Walking through an antibody interface with the RapGH repressor

The surface this antibody Fv covers on the RapGH repressor from Flavobacteriales takes in the charged face of a helix near the N terminus, a short loop from mid-chain and an acidic C-terminal tail. The structures and binding outcomes described here are all computed, not measured.

The target, which may be one domain of the protein: MTLTPEKIEFLKSFGKRIETLRNEKKLSLRQLSQNCDIDYSDISKIEKGLRNIQISTILELAKGLDIQPKQLFDFETDKS

The starting antibody: VH: EVQLVESGGGLVQPGGSLRLSCAASGFTFSRFYMTWVRQAPGKGLEWVSVIKTSGSTDYADSVKGRFTISRHNSKNTLFLQMNSLRAEDTAVYYCARSTPAGRMRVWGQGTTVTVSS VL: DIQMTQSPSSLSASVGDRVTITCRASQSVGYFLNWYQQKPGKAPKLLIFAASGLQTGAPSRFSGSGSGTDFTLTISSLQPEDFATYYCQQTYDDPSLTFGQGTKLEIK

Predicted starting complex, target first:
């Protein structure tokens, strides 16, 4: 089973939240990658909503952005 | 009831300025992206601008440098400041509540801007 | 910019017909494609999100399919209230959120 439309949209919104936080911290993809154990090309795919990721990847992103993990989820999905 | 109401449209001459407002109610305004979409007479929908929850903005190339989107979260109000107006800016302007994924579920009824000599 | 081209630009159909409208992207947009319905003098109304997700409140006779560059909106049995203009919208890329030119569905 591929991802449902709701999950597809969630990954897109999550990726956009990551991109927004990275830009607020004035970090390039490469600079964020240097701060955590995620390759910059994978970060790029995550930001575009193209990767379904593990919860441990969320911890790495929060570490790289120097934020609490809960801040990665501060966005609305608008119930379907 | 979730509601968006645009105002501020009217007739303006080329080179003029106009400020549109969008009053929001029935939801937590500060938690959503807000978007302007326009529709020229007899034409399709054209995305104009978005303002994110962080306050950062993006614009369509056709309006970049001339239009400024802004929001007052405490007043539940979205704005579009339109400067250096051209005939091709003639349209109905809609505000819409949107998500980072770009889903636009809630729309206002629109306000009409006519740019004519 | 990603160009979104709809086909047909207009069509006439009868109540009860099965109607198919297509949308083609100039480059892949994955599943990031929405469909809207707009009636004269009214704001657009969201029908389909993420290619195939039916928006709550939209009639079940509407369905969406496709991915990448080719997308389809289907109305299984046309009702009188379905005569409107339909727009696709890509939500994949910047400057973003480009709409197709619209497909006008008229009563035969």
């Amino acid at each position: 089973m591929t991802l449902t439309p709701e999950k597809i949209e969630f990954l897109k919104s999550f990726g956009k939240r990551i991109e927004t936080l990275r830009n607020e911290k004035k970090l390039s993809l490469r600079q964020l990658s240097q701060n955590c154990d995620i390759d910059y090309s994978d970060i790029s795919k995550i930001e575009k909503g193209l990767r379904n990721i593990q919860i441990s990847t969320i911890l790495e992103l929060a570490k790289g952005l120097d934020i609490q993990p809960k801040q990665l989820f501060d966005f609305e999905t608008d119930k379907s | 009831e979730v509601q968006l109401v645009e105002s501020g449209g009217g007739l303006v001459q080329p080179g003029g300025s106009l400020r549109l407002s969008c009053a929001a109610s029935g939801f937590t305004f500060s938690r959503f992206y807000m978007t302007w979409v326009r529709q020229a007479p007899g034409k399709g929908l054209e995305w104009v601008s978005v303002i994110k929850t962080s306050g950062s903005t993006d614009y369509a190339d056709s309006v970049k440098g001339r239009f400024t989107i802004s929001r007052h979260n405490s007043k539940n109000t979205l704005f579009l400041q339109m400067n250096s107006l051209r005939a091709e800016d003639t349209a109905v302007y809609y505000c819409a509540r949107s998500t980072p994924a770009g889903r636009m579920r809630v729309w206002g009824q629109g306000t009409t801007v006519t740019v004519s000599s | 910019d990603i160009q979104m081209t709809q086909s047909p630009s207009s069509l006439s159909a009868s109540v009860g017909d099965r109607v198919t409208i297509t949308c083609r992207a100039s480059q892949s947009v994955g599943y990031f494609l929405n469909w809207y319905q707009q009636k004269p003098g009214k704001a657009p109304k969201l029908l389909i999100f993420a290619a195939s997700g039916l928006q709550t409140g939209a009639p079940s006779r509407f369905s969406g399919s496709g991915s990448g560059t080719d997308f389809t909106l289907t109305i299984s049995s046309l009702q009188p209230e379905d005569f409107a203009t339909y727009y696709c919208q890509q939500t994949y890329d910047d400057p973003s959120l480009t709409f197709g030119q619209g497909t006008k569905l008229e009563i035969k």

Numbering runs sequentially along each chain, not by an antibody scheme. Antibody residues are labelled heavy or light, and unlabelled residues belong to the target. Each round alters the working design, the best one so far.

Round 1. Light G53M replaces a CDR-L2 glycine that only grazes P5. The variant's affinity is estimated to be far lower than the working design's, so glycine stays. No reliable bound arrangement emerges, leaving no contacts to interpret, though room for a side chain may be scarce here.

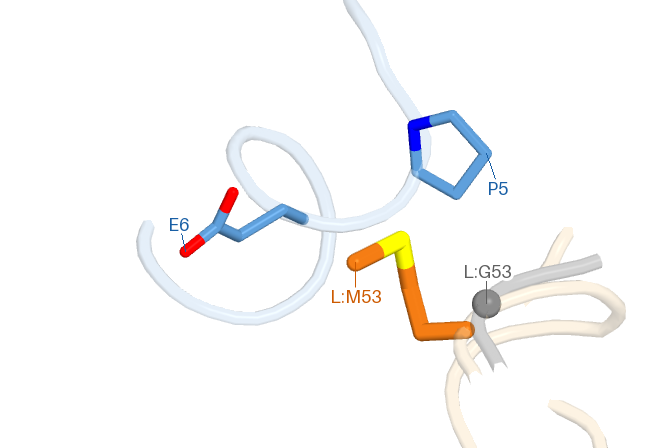
Light G53M near P5 and E6, with the old side chain gray, the new one orange and target residues blue. Each close-up shows one of several predicted models, with close polar atoms joined by dashes; only those that persist from model to model count as bonds in the text.

Round 2. Light G30Y changes a CDR-L1 glycine with no lasting target contact. The predicted binding call is a gain, and the swap is kept. The tyrosine rests against L50, which light F32 now reaches too. Covering this leucine with aromatic rings probably buries more nonpolar surface.

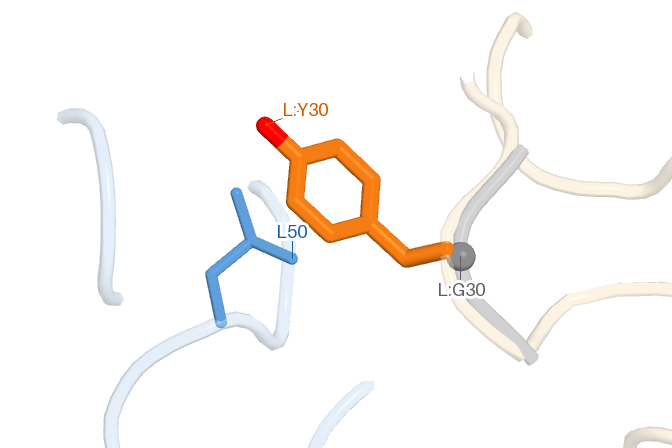
Light G30Y beside L50.

Round 3. Light G53T returns to the glycine skirting P5. Placed in the working design, it shifts predicted binding very unfavorably and is dropped. Threonine hardly meets P5 either, while light F49 loses P5 and E6, and light F32 loses L50. The added side chain may unsettle how the light chain sits.

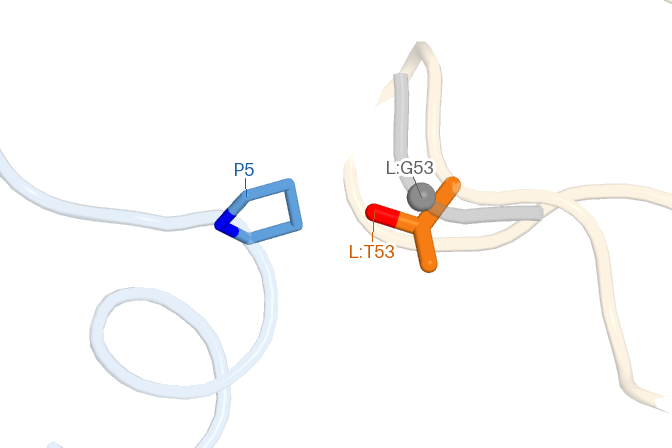
Light G53T beside P5.

Round 4. Heavy K52R and heavy R103T arrive together. The CDR-H2 lysine lies near the like-charged K16, while the CDR-H3 arginine forms a salt bridge with E9 and a hydrogen bond to the D78 backbone. Compared with the working design, this binder shows a predicted gain in affinity, and both swaps are kept. Heavy R52 brushes T20, heavy T103 hydrogen-bonds to E9, and heavy R105 moves its salt bridge from D78 to E9. Eased repulsion or a better arrangement around E9 could be responsible.

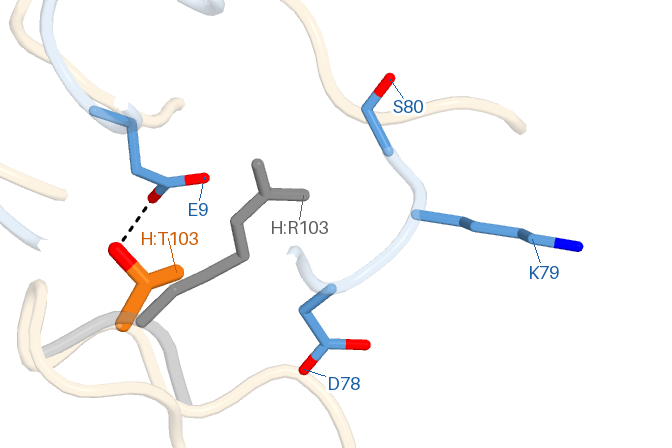
Heavy R103T with E9, D78, K79 and S80.

Round 5. Heavy R52K restores lysine where arginine brushes T20, and light T91V changes a CDR-L3 threonine at the fringe of K12. This form is predicted to perform on a par with the working design, which stands. The lysine is again near K16, and valine remains peripheral. This hints that heavy R103T mattered more in round 4, though the valine clouds the comparison.

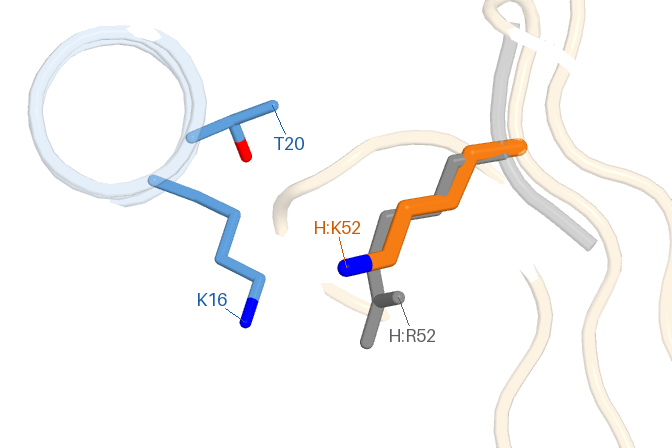
Heavy R52K with K16 and T20.

Round 6. Heavy F32Y adds a hydroxyl to a CDR-H1 ring lying against E76. Affinity is estimated to be close to the working design's, and phenylalanine stays. Tyrosine makes the same contact, so the hydroxyl seems to add little.

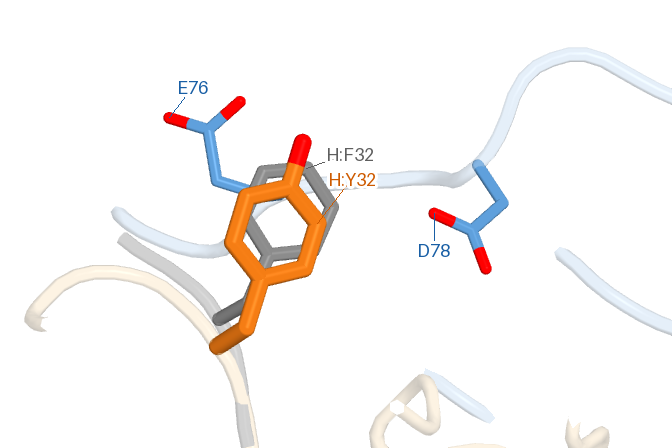
Heavy F32Y with E76 and D78.

Round 7. Heavy R105L comes with light Y31A. The arginine pairs with E9, hydrogen-bonds to the D78 backbone and lies along the tail through S80; the tyrosine touches I8. The computed call is no change in binding, and neither is adopted. Leucine retains D78, alanine still reaches I8, and heavy T99 gains a hydrogen bond to E9. That bond may help offset the missing salt bridge.

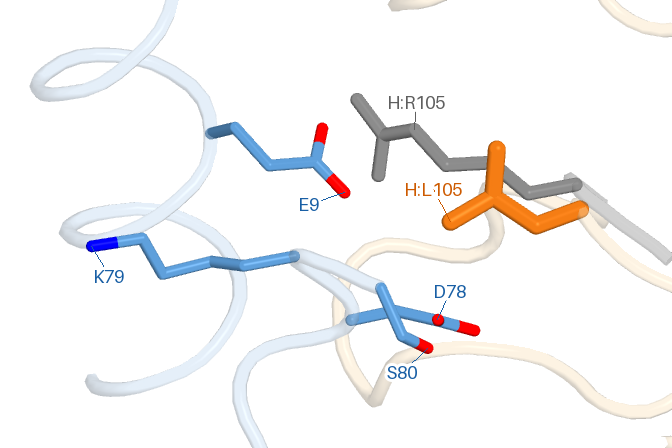
Heavy R105L with E9, D78, K79 and S80.

Round 8. Heavy R105D reverses the charge of that same arginine between E9 and the tail. It shifts modelled binding sharply for the worse and is discarded. Aspartate touches only K79, and heavy R97 loses its salt bridge with D78. Since neutral leucine was tolerated in round 7, the likely trouble is a negative charge near E9 and D78.

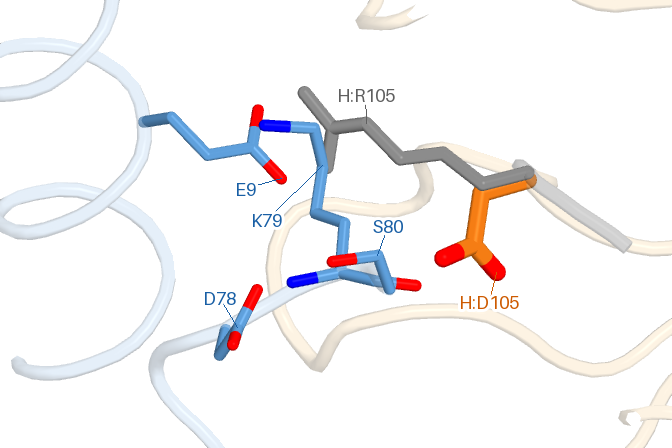
Heavy R105D with E9, D78, K79 and S80.

Round 9. Heavy R31Y replaces a CDR-H1 arginine salt-bridged to D74 and E76, while light Q55H replaces a glutamine resting on S80. The binder carrying both shows a predicted loss of affinity, so the working design stands. Tyrosine still meets E76 but cannot pair charges, and histidine only skims S80. The lost salt bridges are a plausible cause, although neither swap is isolated.

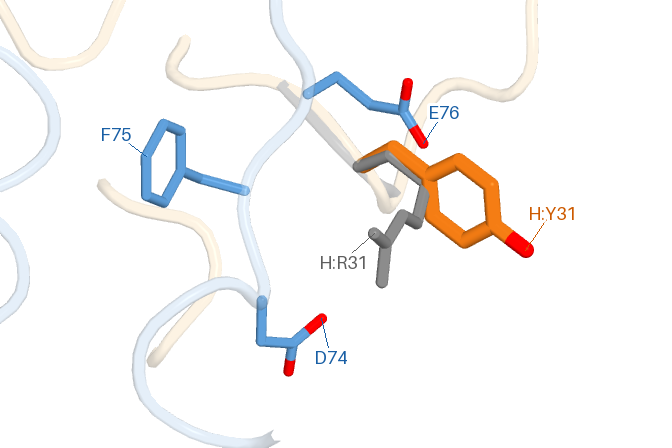
Heavy R31Y with D74, F75 and E76.

Round 10. Light P95K changes a CDR-L3 proline that has no consistent partner on the target. This form is predicted to outperform the working design and takes its place. Lysine makes a salt bridge with E19, and light T91 gains a backbone hydrogen bond to K12. The new charge pair apparently outweighs the lysine's closeness to K16, and removing proline may also let the loop adjust.

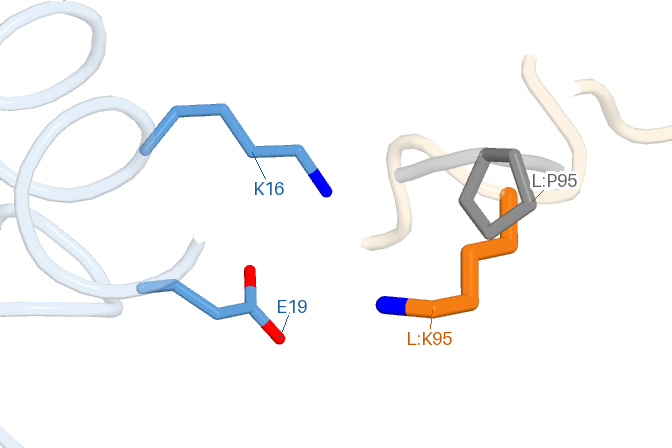
Light P95K with K16 and E19.

Round 11. Heavy R97A removes a CDR-H3 arginine paired with D78. Estimated affinity is lower than the working design's, so arginine stays. Alanine makes no lasting contact, and light Y92 loses its backbone hydrogen bond to K12. Heavy R105 picks up a salt bridge with D78, apparently an incomplete substitute.

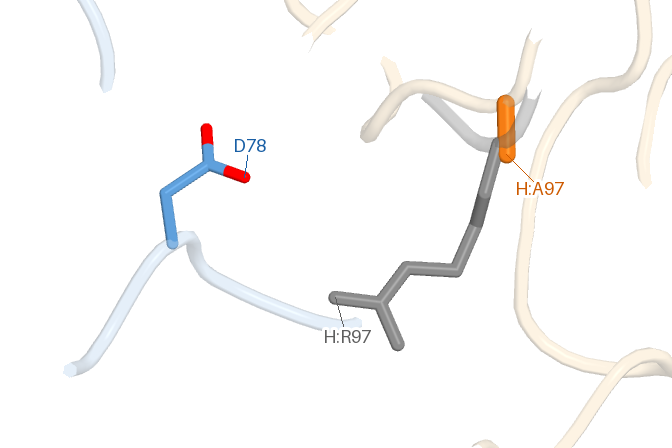
Heavy R97A near D78.

Round 12. Light D94Q neutralizes a CDR-L3 aspartate that pairs with K16 but also lies near E19. The predicted call is a loss of binding, and the swap is set aside. Glutamine leans against K12 instead, and the light T91 hydrogen bond disappears. Attraction to K16 seems worth more than relief from E19.

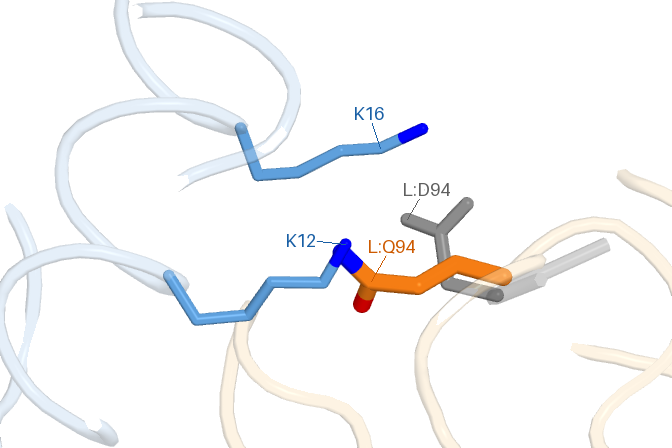
Light D94Q with K12 and K16.

Round 13. Heavy R97W is combined with light Y92G. The arginine pairs with D78; the tyrosine touches K48 and makes a backbone hydrogen bond to K12. Together they shift predicted binding strongly downward, and neither is kept. Tryptophan finds no steady partner, and glycine scarcely reaches K12. Both chains give up contacts, so the blame cannot be divided.

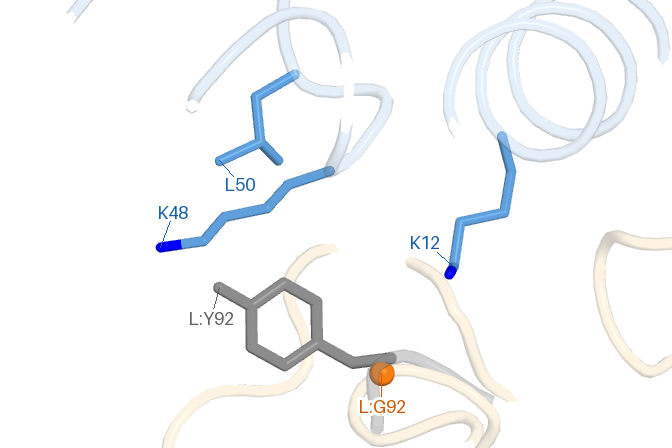
Light Y92G with K12, K48 and L50.

Round 14. Heavy R105K accompanies light F32R. The arginine pairs with E9 and touches D78, while the CDR-L1 phenylalanine nestles among I8, K12, G49 and L50. This binder shows a large predicted loss of affinity and is dropped. Lysine hydrogen-bonds to the D78 backbone but gives up E9. Light R32 hydrogen-bonds to the I8 and G49 backbones, yet loses L50 and brings positive charge beside K12. That mismatch is the likelier culprit, given the earlier tolerance of leucine at heavy 105, but it is not tested alone.

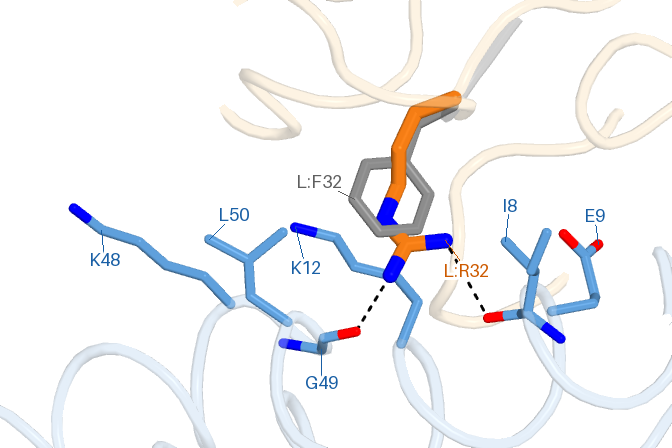
Light F32R with I8, K12, G49 and L50.

Round 15. Light Y31W enlarges the ring on I8, and light F49L replaces a framework ring touching P5, E6 and S80. This form is predicted to perform worse than the working design, which is retained. Tryptophan keeps I8, but leucine meets only E9, and heavy R105 loses its E9 salt bridge. Reduced coverage of the helix's start may contribute, though either swap could be at fault.

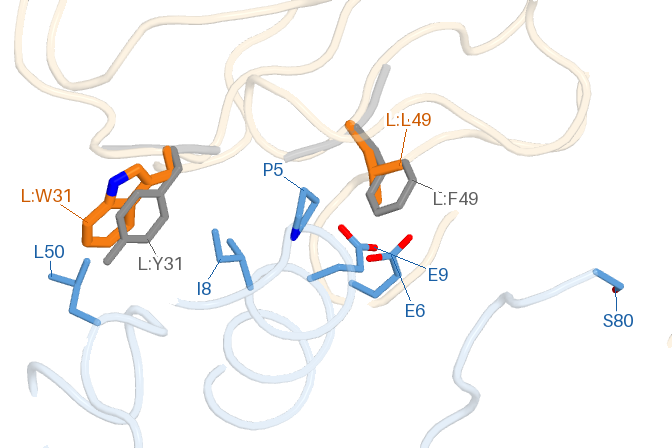
Light F49L and light Y31W with P5, E6, I8, E9 and S80.

Round 16. Light G53S puts a small polar side chain on the glycine bordering P5. Affinity is estimated to be far below the working design's, and glycine remains. Serine does settle against P5, so direct contacts explain little. With methionine and threonine also costly, the position may need glycine's lack of bulk or its unusual backbone freedom.

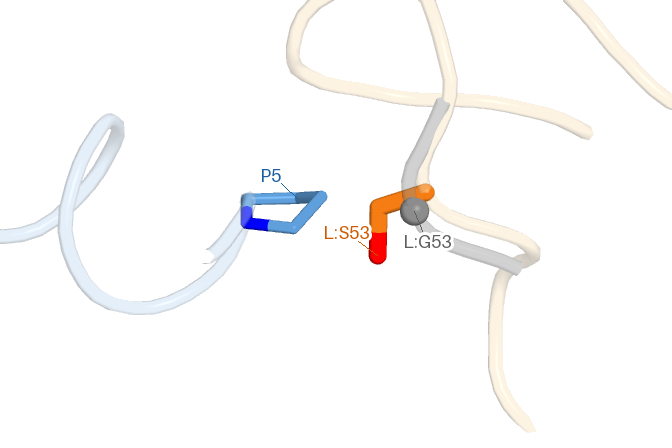
Light G53S beside P5.

Round 17. Heavy T99R lengthens a CDR-H3 residue lying against T77 and D78. The computed binding call is a loss, so threonine stays. The arginine reaches E76, hydrogen-bonds to the T77 backbone and pairs with D78. Heavy R105 also pairs with D78, while heavy R97 loses it. The newcomer probably displaces a useful partner and crowds positive charges together.

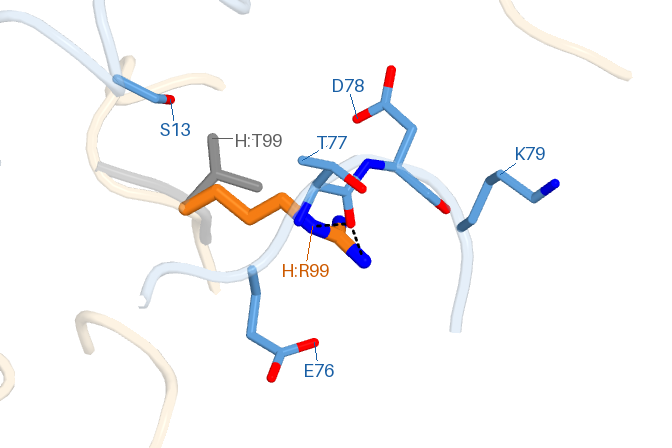
Heavy T99R with E76, T77 and D78.

The best design overall is the one from round 10, carrying light G30Y, heavy K52R, heavy R103T and light P95K. It is predicted to bind far better than the start, and its interface is modelled with confidence.

The final antibody: VH: EVQLVESGGGLVQPGGSLRLSCAASGFTFSRFYMTWVRQAPGKGLEWVSVIRTSGSTDYADSVKGRFTISRHNSKNTLFLQMNSLRAEDTAVYYCARSTPAGTMRVWGQGTTVTVSS VL: DIQMTQSPSSLSASVGDRVTITCRASQSVYYFLNWYQQKPGKAPKLLIFAASGLQTGAPSRFSGSGSGTDFTLTISSLQPEDFATYYCQQTYDDKSLTFGQGTKLEIK

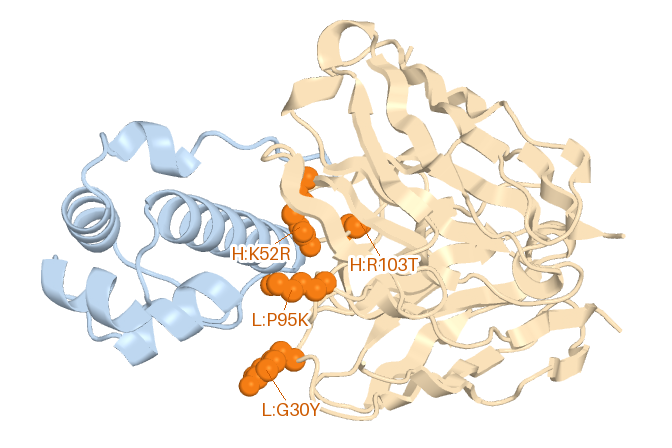
The whole final complex, with the target pale blue, the binder pale orange and side chains that differ from the start as orange spheres.

The predictions favor a binder that matches this surface patch by patch. The acidic tail suits arginine at heavy 97 for D78 and, less certainly, at heavy 31 for D74 and E76. Threonine at heavy 103 serves E9, with arginine or perhaps a neutral residue at heavy 105. Farther along the helix, light D94 and light K95 supply opposite charges for K16 and E19. Around I8 and L50, the models favor aromatic rings at light 30 and probably light 32, while light F49 and light Y92 look worth preserving on evidence from paired swaps.

They argue against a side chain at light 53, an acid at heavy 105, an extra arginine at heavy 99 and probably a positive charge at light 32. A new contact appears most useful when it leaves the existing partnerships intact.